User: A histidine sits on one strand of this site, with methionines close by. The target is the copper chaperone PCu(A)C, and the binder is a 93-residue minibinder.

Target: MPSFSRFAAPLLASLLCVAGPALAEVTVSDAYARAVPPGQSNSAAFLVIRNDADEAVRLIDAASDSAGVVELHTHSEQDGVLKMRRIDAIEIPGRGEHSLAPGADHLMLIGLTRVLSEGDSIGLSLEFSDGQRLQLDVPVKSIMATMQGMQNGHQHHAE

Starting binder: GRRARLRELIARFRAWLRGDLDDDDLIRALRELAQSSSEVVDNYVLRLLARIAIRSENREIHRVIREIFRRRFGEDGEEMFYYVFDQVAAEER

This is the structural model for those sequences.
């Protein structure tokens, strides 16, 4: 009688075909938007972008459900002189990270459609040069001194 | 008085923004403000200083303005300077 031995190895191999090719190559951490007093038209958002791919990737667009326009901006400082300008892209090095921070590259939230109060969250979408897209819920945080400065606005200087 | 002196300093800041004051006279006025009580530096003054910083490429003007923010806000001074700078820059678009 012929003996057929069926090896169970095929089932284990099928389970190991779960390669996670759907993993995003960029990730975001430490994201927040700046709280502003009611009536302010603009704010900013900051975050850290990590790139796990070998090649650099560029952040090329951003949008928010809480602003009319989101622009990519940079601060540059040369010999103690600060300049700000809009830029078309922010590069994130391969196998590295790039911080968007106060006084550096950042997202400008222009034409706020609602009040950004501490404790709120806003939607933020990011588009990258390689076609990756991220959707984030970004907490709104305040700077304590910002609230103090705005509360002192009752002095009459230009009368 | 203190309020009258602040109004004189503000007038000099506005004159520089109009092109009616040179950098050396502005720096002298900025240094006087930096030595004043930090409580007189309110939102109106902060925004005026930010407008000057946006329009100037002078290192000493920037240094003294950032010092004024640091004296007003302590450890938060640099972040407050960036915040006010960005607000004013966006408004002038």
């Amino acid at each position: 009688m012929p003996s057929f031995s069926r090896f169970a190895a095929p089932l284990l191999a099928s389970l190991l075909c779960v390669a996670g090719p759907a993993l995003a190559e960029v990730t975001v951490s430490d994201a927040y938007a700046r709280a502003v007093p009611p009536g302010q038209s603009n704010s900013a958002a900051f975050l850290v972008i990590r790139n796990d791919a070998d090649e650099a990737v560029r952040l090329i667009d951003a949008a928010s459900d809480s602003a009319g326009v989101v622009e990519l901006h940079t601060h540059s400082e040369q010999d103690g002189v600060l300049k700000m300008r809009r830029i078309d892209a922010i590069e994130i090095p391969g196998r590295g990270e790039h911080s968007l921070a106060p006084g550096a590259d950042h997202l400008m939230l222009i034409g706020l459609t609602r009040v950004l109060s501490e404790g709120d969250s806003i939607g933020l979408s990011l588009e990258f040069s390689d076609g990756q897209r991220l959707q984030l819920d970004v907490p709104v945080k305040s700077i304590m001194a910002t609230m103090q400065g705005m509360q002192n606005g009752h002095q009459h200087h230009a009368e | 008085g203190r309020r009258a002196r602040l109004r004189e300093l503000i007038a000099r800041f506005r004159a520089w923004l109009r092109g009616d004051l040179d950098d050396d006279d502005l720096i002298r006025a900025l240094r006087e403000l930096a030595q004043s009580s930090s409580e007189v530096v309110d939102n109106y003054v902060l925004r005026l200083l930010a407008r000057i910083a946006i329009r100037s490429e002078n290192r000493e003007i920037h240094r003294v303005i950032r010092e004024i923010f640091r004296r007003r806000f302590g450890e938060d001074g640099e972040e407050m300077f960036y915040y006010v700078f960005d607000q004013v820059a966006a408004e002038e678009r």

What are the answers based on?

Reply: Every structure and outcome is computed, so none is a measurement. Each trial is compared with the template, the best design so far.

User: What do R66K and E91K do?

Reply: The binder's Arg66 forms a salt bridge with target Glu77 and a hydrogen bond to the Gly80 backbone, while Glu91 grazes target Gln40 and Asn42. The pair is computed to be unfavorable. Lys66 keeps both bonds and Lys91 still brushes Asn42, so the contacts offer no clear explanation.

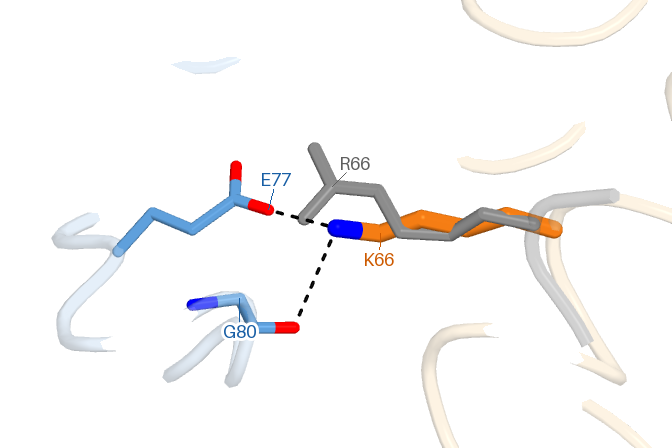
R66K beside target Glu77 and Gly80, with the old side chain gray, the new one orange and target residues blue. Here and below, any dashes link polar atoms that lie close in one sampled model; the description keeps to bonds found in a majority of the models.

User: And F81M with Y82L?

Reply: In binder helix 5, Phe81 rests on target Leu82, and Tyr82 lies against target His75, Leu82, Pro102 and Gly103. This trial comes out behind in the prediction. Met81 hardly reaches the target's leucine, and the binder's new Leu82 misses Pro102. Thinner hydrophobic packing may be responsible, though neither swap is isolated.

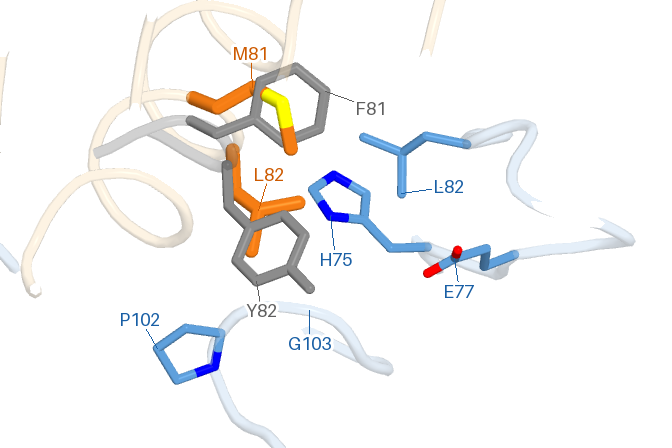
F81M and Y82L near target His75, Leu82, Pro102 and Gly103.

User: What about R59G?

Reply: Arg59, in binder helix 4, leans on target Asp79. The swap is predicted to be advantageous and enters the template. Gly59 only skims target Asp79, Gly80 and Val81, while binder Glu79 gains contact with target Arg34. Removing a long side chain may let the binder settle more closely.

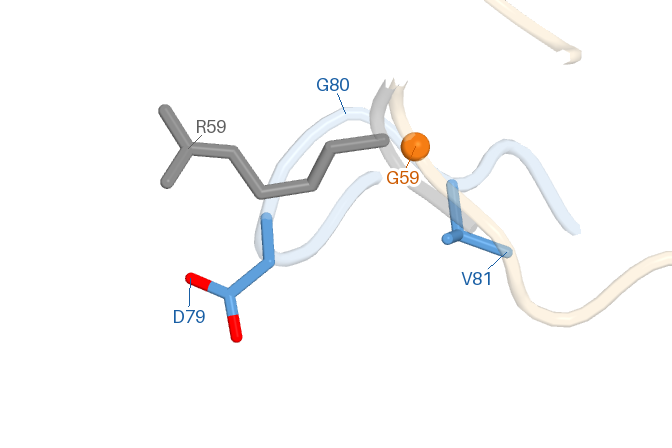
R59G beside target Asp79, Gly80 and Val81.

User: How do E57Q and E91N fare?

Reply: The binder's loop residue Glu57 makes a salt bridge with target Lys83, and Glu91 lies at the edge of the site. Together the swaps are computed to be unfavorable. Asn91 gains a hydrogen bond to target Asn42, but neutral Gln57 gives up the bridge, and binder Glu79 leaves target Arg34. The lost charge pairing plausibly outweighs the new bond.

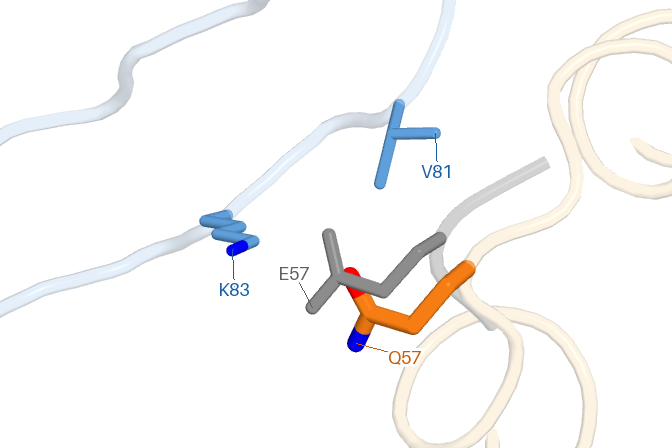
E57Q near target Val81 and Lys83.

User: What happens with Y82R and D86I?

Reply: Binder Tyr82 covers the target patch around Pro102, and Asp86 hydrogen-bonds to target His75 while touching Met84 and Met108. The combination is predicted to be severely damaging, and no reliable bound arrangement emerges. Either a charge on a largely nonpolar patch or the loss of the histidine's partner could be the cause.

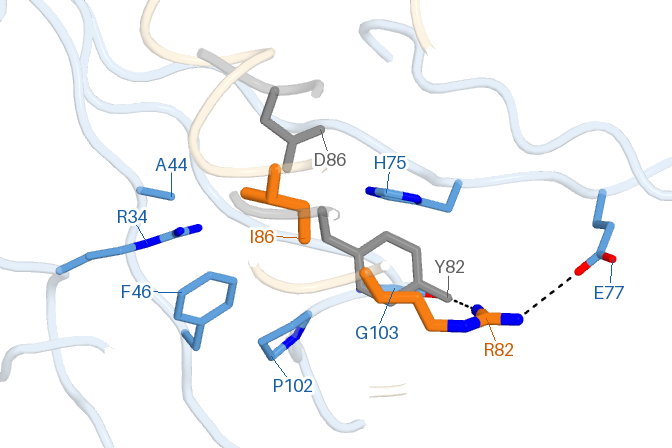
Y82R and D86I with target residues including His75, Pro102 and Gly103.

User: And D86S with Q87F?

Reply: Next to binder Asp86, the partner of target His75, Gln87 lies against target Asn42 and hydrogen-bonds to its backbone. The design comes out far behind in the prediction, again without a trustworthy placement. Serine may be too short to replace aspartate, and phenylalanine's ring cannot make glutamine's bond.

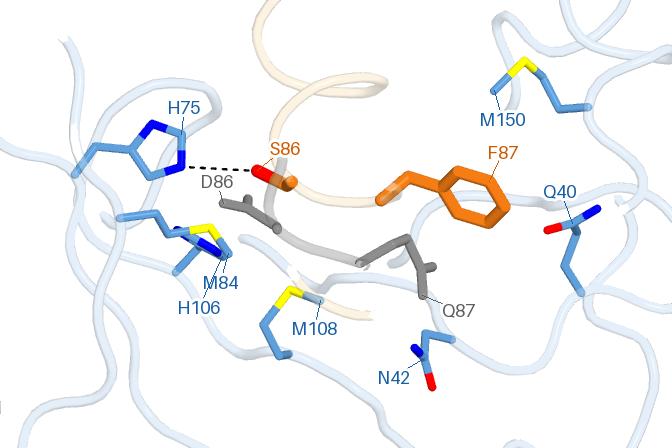
D86S and Q87F with target residues including Asn42, His75, Met84 and Met108.

User: What does M80I do?

Reply: Binder Met80 touches Ile143 in a target loop. The swap is predicted to be tolerated, with no real gain, so the template stays. Ile80 meets target Thr146 and Met147 instead, apparently trading one hydrophobic contact for another.

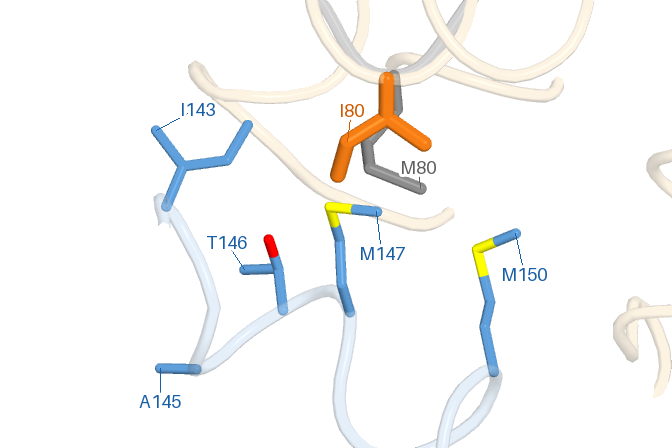
M80I near target Ile143, Thr146 and Met147.

User: What about D76L with Y82L?

Reply: Binder Asp76 touches target Ile143 and Ala145 and hydrogen-bonds to the latter's backbone, and Tyr82 still spans target His75, Leu82, Pro102 and Gly103. The pair is computed to be favorable, and both swaps join the template. Leu76 meets target Met144 and Met147, the binder's Leu82 keeps Pro102 and Gly103, and its Arg93 gains target Ile110. Leucine probably suits those methionines better than a charged group does. Since Y82L also appears in an earlier losing pair, its own effect is uncertain.

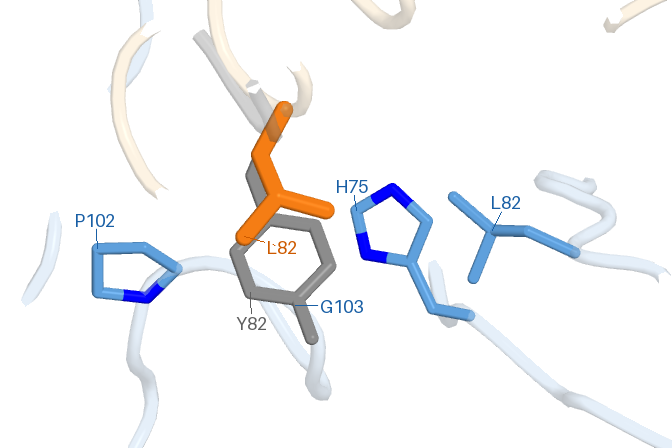
Y82L beside target His75, Leu82, Pro102 and Gly103.

User: How about A90H and R93K?

Reply: Binder Ala90 touches target Asn42, and the terminal Arg93 forms a salt bridge with target Glu71 and rests on Ile110. These swaps come out behind in the prediction. His90 extends to target Met108 and Ile110, but Lys93 holds no lasting contact. The missing bridge may be the cost, or a polar ring may suit those nonpolar neighbors poorly.

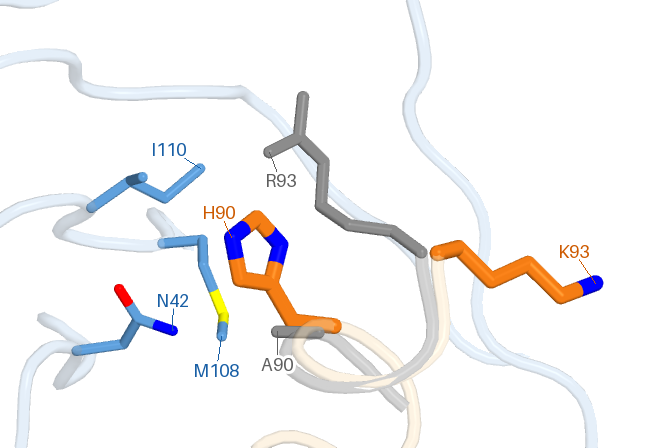
A90H and R93K near target Asn42, Met108 and Ile110, with the old binder laid onto the new pose.

User: And Q87L alone?

Reply: Binder Gln87 hydrogen-bonds to the backbone of target Asn42. Replacing it is predicted to be damaging. Leu87 lies against target Asn42 and Ser43 but has no polar group to offer, which suggests that the hydrogen bond matters here.

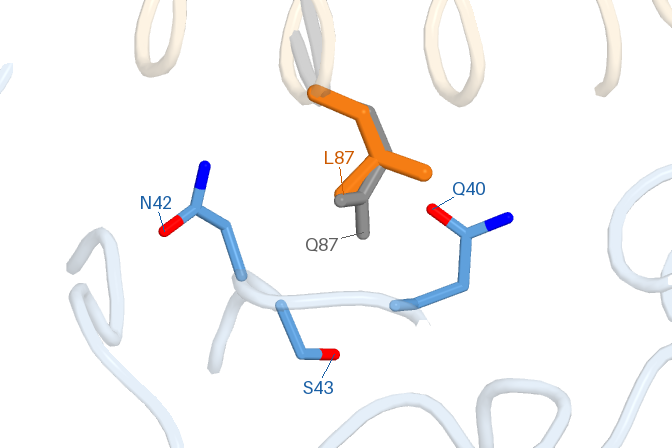
Q87L near target Gln40, Asn42 and Ser43, with the old binder laid onto the new pose.

User: What does V41I change?

Reply: Val41 sits in a binder loop with no consistent target contact. The swap is computed to be neutral and is not kept. Ile41 also stays clear of the target, so its extra carbon presumably has little to act on.

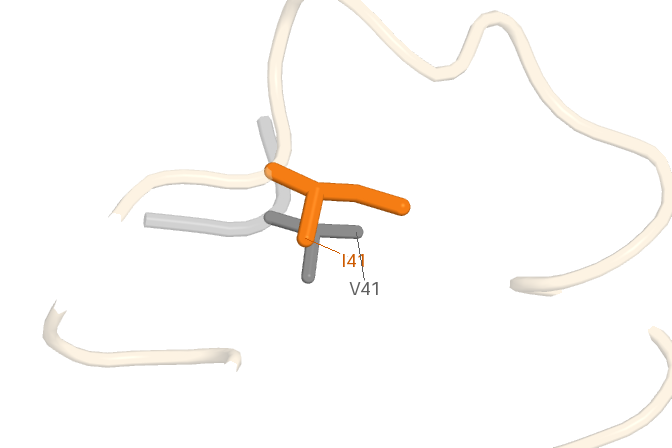
V41I, with no target residue close enough to be drawn.

User: And A53V?

Reply: Ala53, in binder helix 3, also lacks a steady target contact. Valine there is computed to be unfavorable. It makes no lasting contact either, though binder Phe85 gains target His75 and Met84. The contacts do not explain the loss, but valine is generally less suited to helices than alanine.

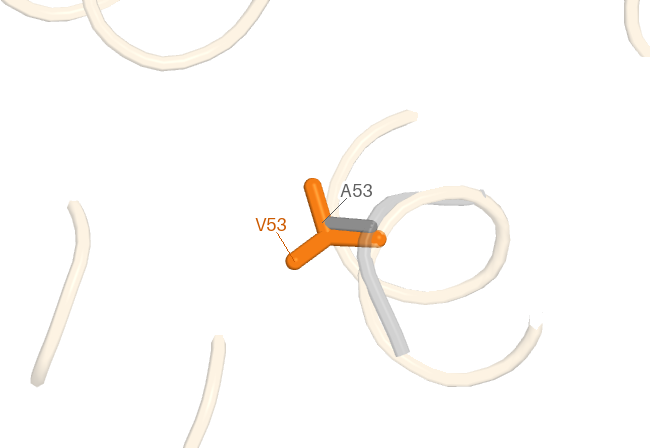
A53V, with no target residue near enough to show.

User: What happens with F81K?

Reply: Binder Phe81 rests on target Leu82. This single swap is predicted to be severely damaging. Lys81 scarcely touches that leucine, binder Asp86 loses target Met84, and binder Glu78 ends up near the like-charged target Glu77. Together with the earlier methionine variant, this suggests that the position needs a broad hydrophobic face.

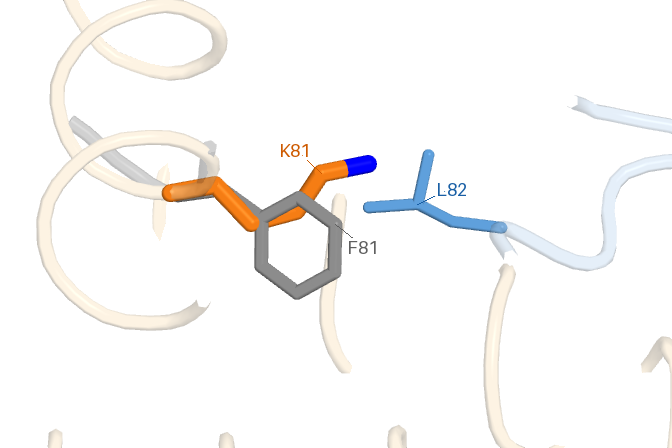
F81K beside target Leu82, with the old binder laid onto the new pose.

User: What does M80I do on the current template?

Reply: Binder Met80 still touches target Ile143. The swap is again predicted to be tolerated, and the template is unchanged. Ile80 only brushes target Thr146, while binder Ala90 and Arg93 lose their contacts with target Asn42 and Ile110. These peripheral contacts seem to matter little.

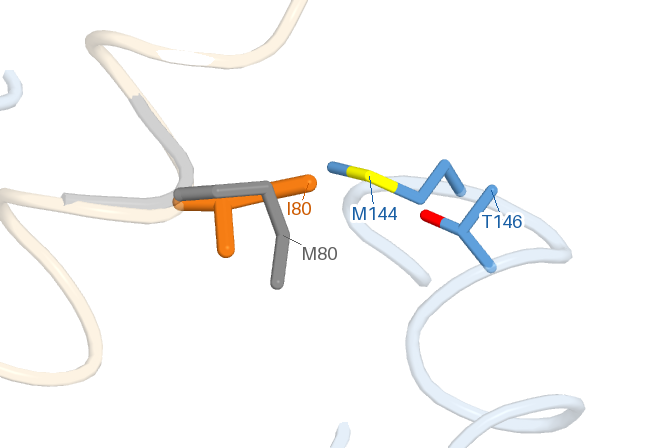
M80I near target Met144 and Thr146, with the old binder laid onto the new pose.

User: How do R47K and E79K fare?

Reply: Binder Arg47 grazes target Gln40, and Glu79 forms a salt bridge with target Arg34 and touches Ile143. The pair comes out far behind in the prediction. Lys47 has no stable contact, Lys79 moves to target Met150, and the binder shifts, losing Gln87's backbone hydrogen bond. Repulsion between Lys79 and target Arg34 is a likely contributor.

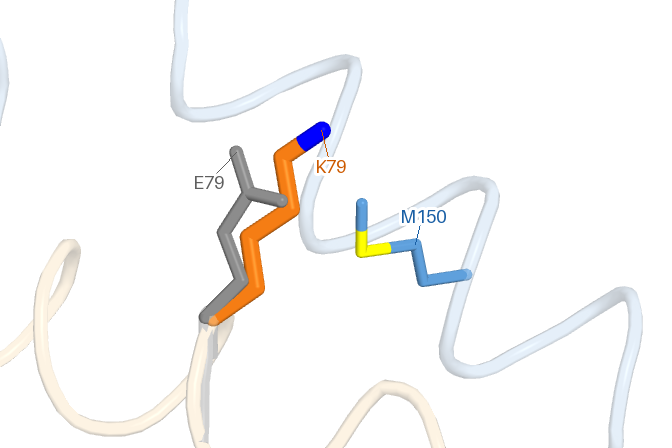
E79K near target Met150, with the old binder laid onto the new pose.

User: What about E39A with A90I?

Reply: Glu39, in a binder loop, has no regular target contact, and Ala90 touches target Asn42. The pair is predicted to be advantageous and becomes part of the template. Ala39 stays off the target, while Ile90 nestles against target Met84, Met108 and Ile110, and binder Leu82 gains target His75. Histidine reaches much the same patch in the earlier trial, so a nonpolar fit may be what helps, though A90I is not tested alone.

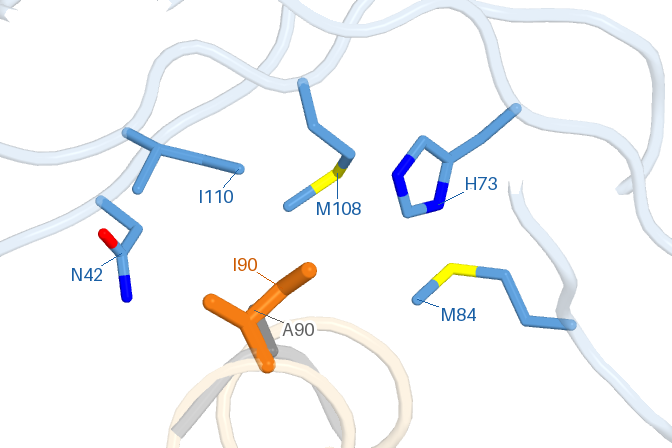
A90I with target residues including Met84, Met108 and Ile110.

User: And D42W with D86V?

Reply: The binder's loop residue Asp42 has no steady contact in this template, and Asp86 hydrogen-bonds to target His75. The result is computed to be strongly unfavorable. Trp42 finds no partner, and Val86 keeps target Met84 and Met108 but loses the hydrogen bond as the binder shifts. Every replacement of Asp86 accompanies a large loss, which points to that bond, although each comes with a second swap.

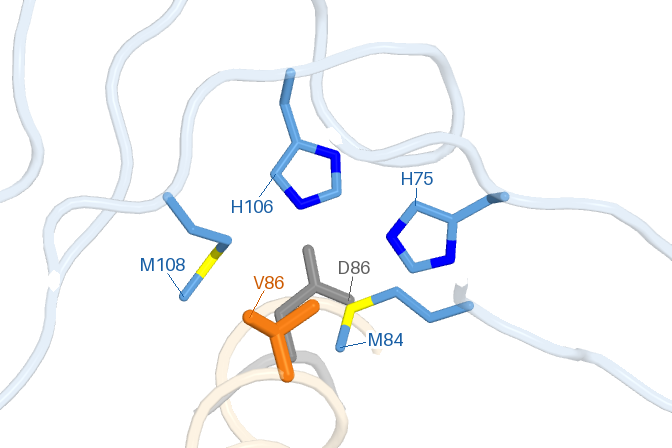
D86V beside target His75, Met84, His106 and Met108.

User: Which design is best overall?

Reply: The template carrying E39A, R59G, D76L, Y82L and A90I comes out far ahead of the start in the prediction, with a confidently modelled interface.

Its sequence is: GRRARLRELIARFRAWLRGDLDDDDLIRALRELAQSSSAVVDNYVLRLLARIAIRSENGEIHRVIREIFRRRFGELGEEMFLYVFDQVAIEER

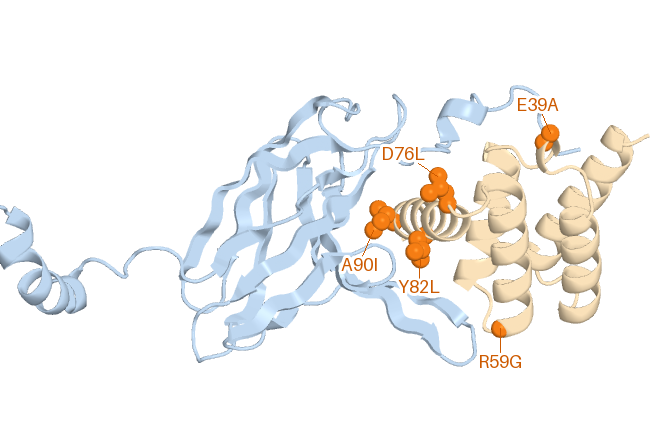
The final complex, with the target pale blue, the binder pale orange and the side chains that differ from the start as orange spheres.

User: What does this target want from a binder?

Reply: The predictions favor a helix that mixes hydrophobic packing with well-placed polar groups. At its center are binder Asp86, bonded to target His75, and Gln87, bonded to the backbone of target Asn42. Around them, the favored design places Phe81 on target Leu82, leucine at 82 on Pro102 and Gly103, leucine at 76 on Ile143 and Met144, and isoleucine at 90 on Met84, Met108 and Ile110. Position 80 accepts methionine or isoleucine, and glycine is preferred to arginine at 59.

At the rim, the predictions favor keeping the charge pairs: binder Glu57, Arg66, Glu79 and Arg93 with target Lys83, Glu77, Arg34 and Glu71, respectively. The clearest swaps to avoid are lysine at 81, leucine at 87 and valine at 53. Paired trials also argue against replacing Asp86 or putting a positive charge at 79 or 82.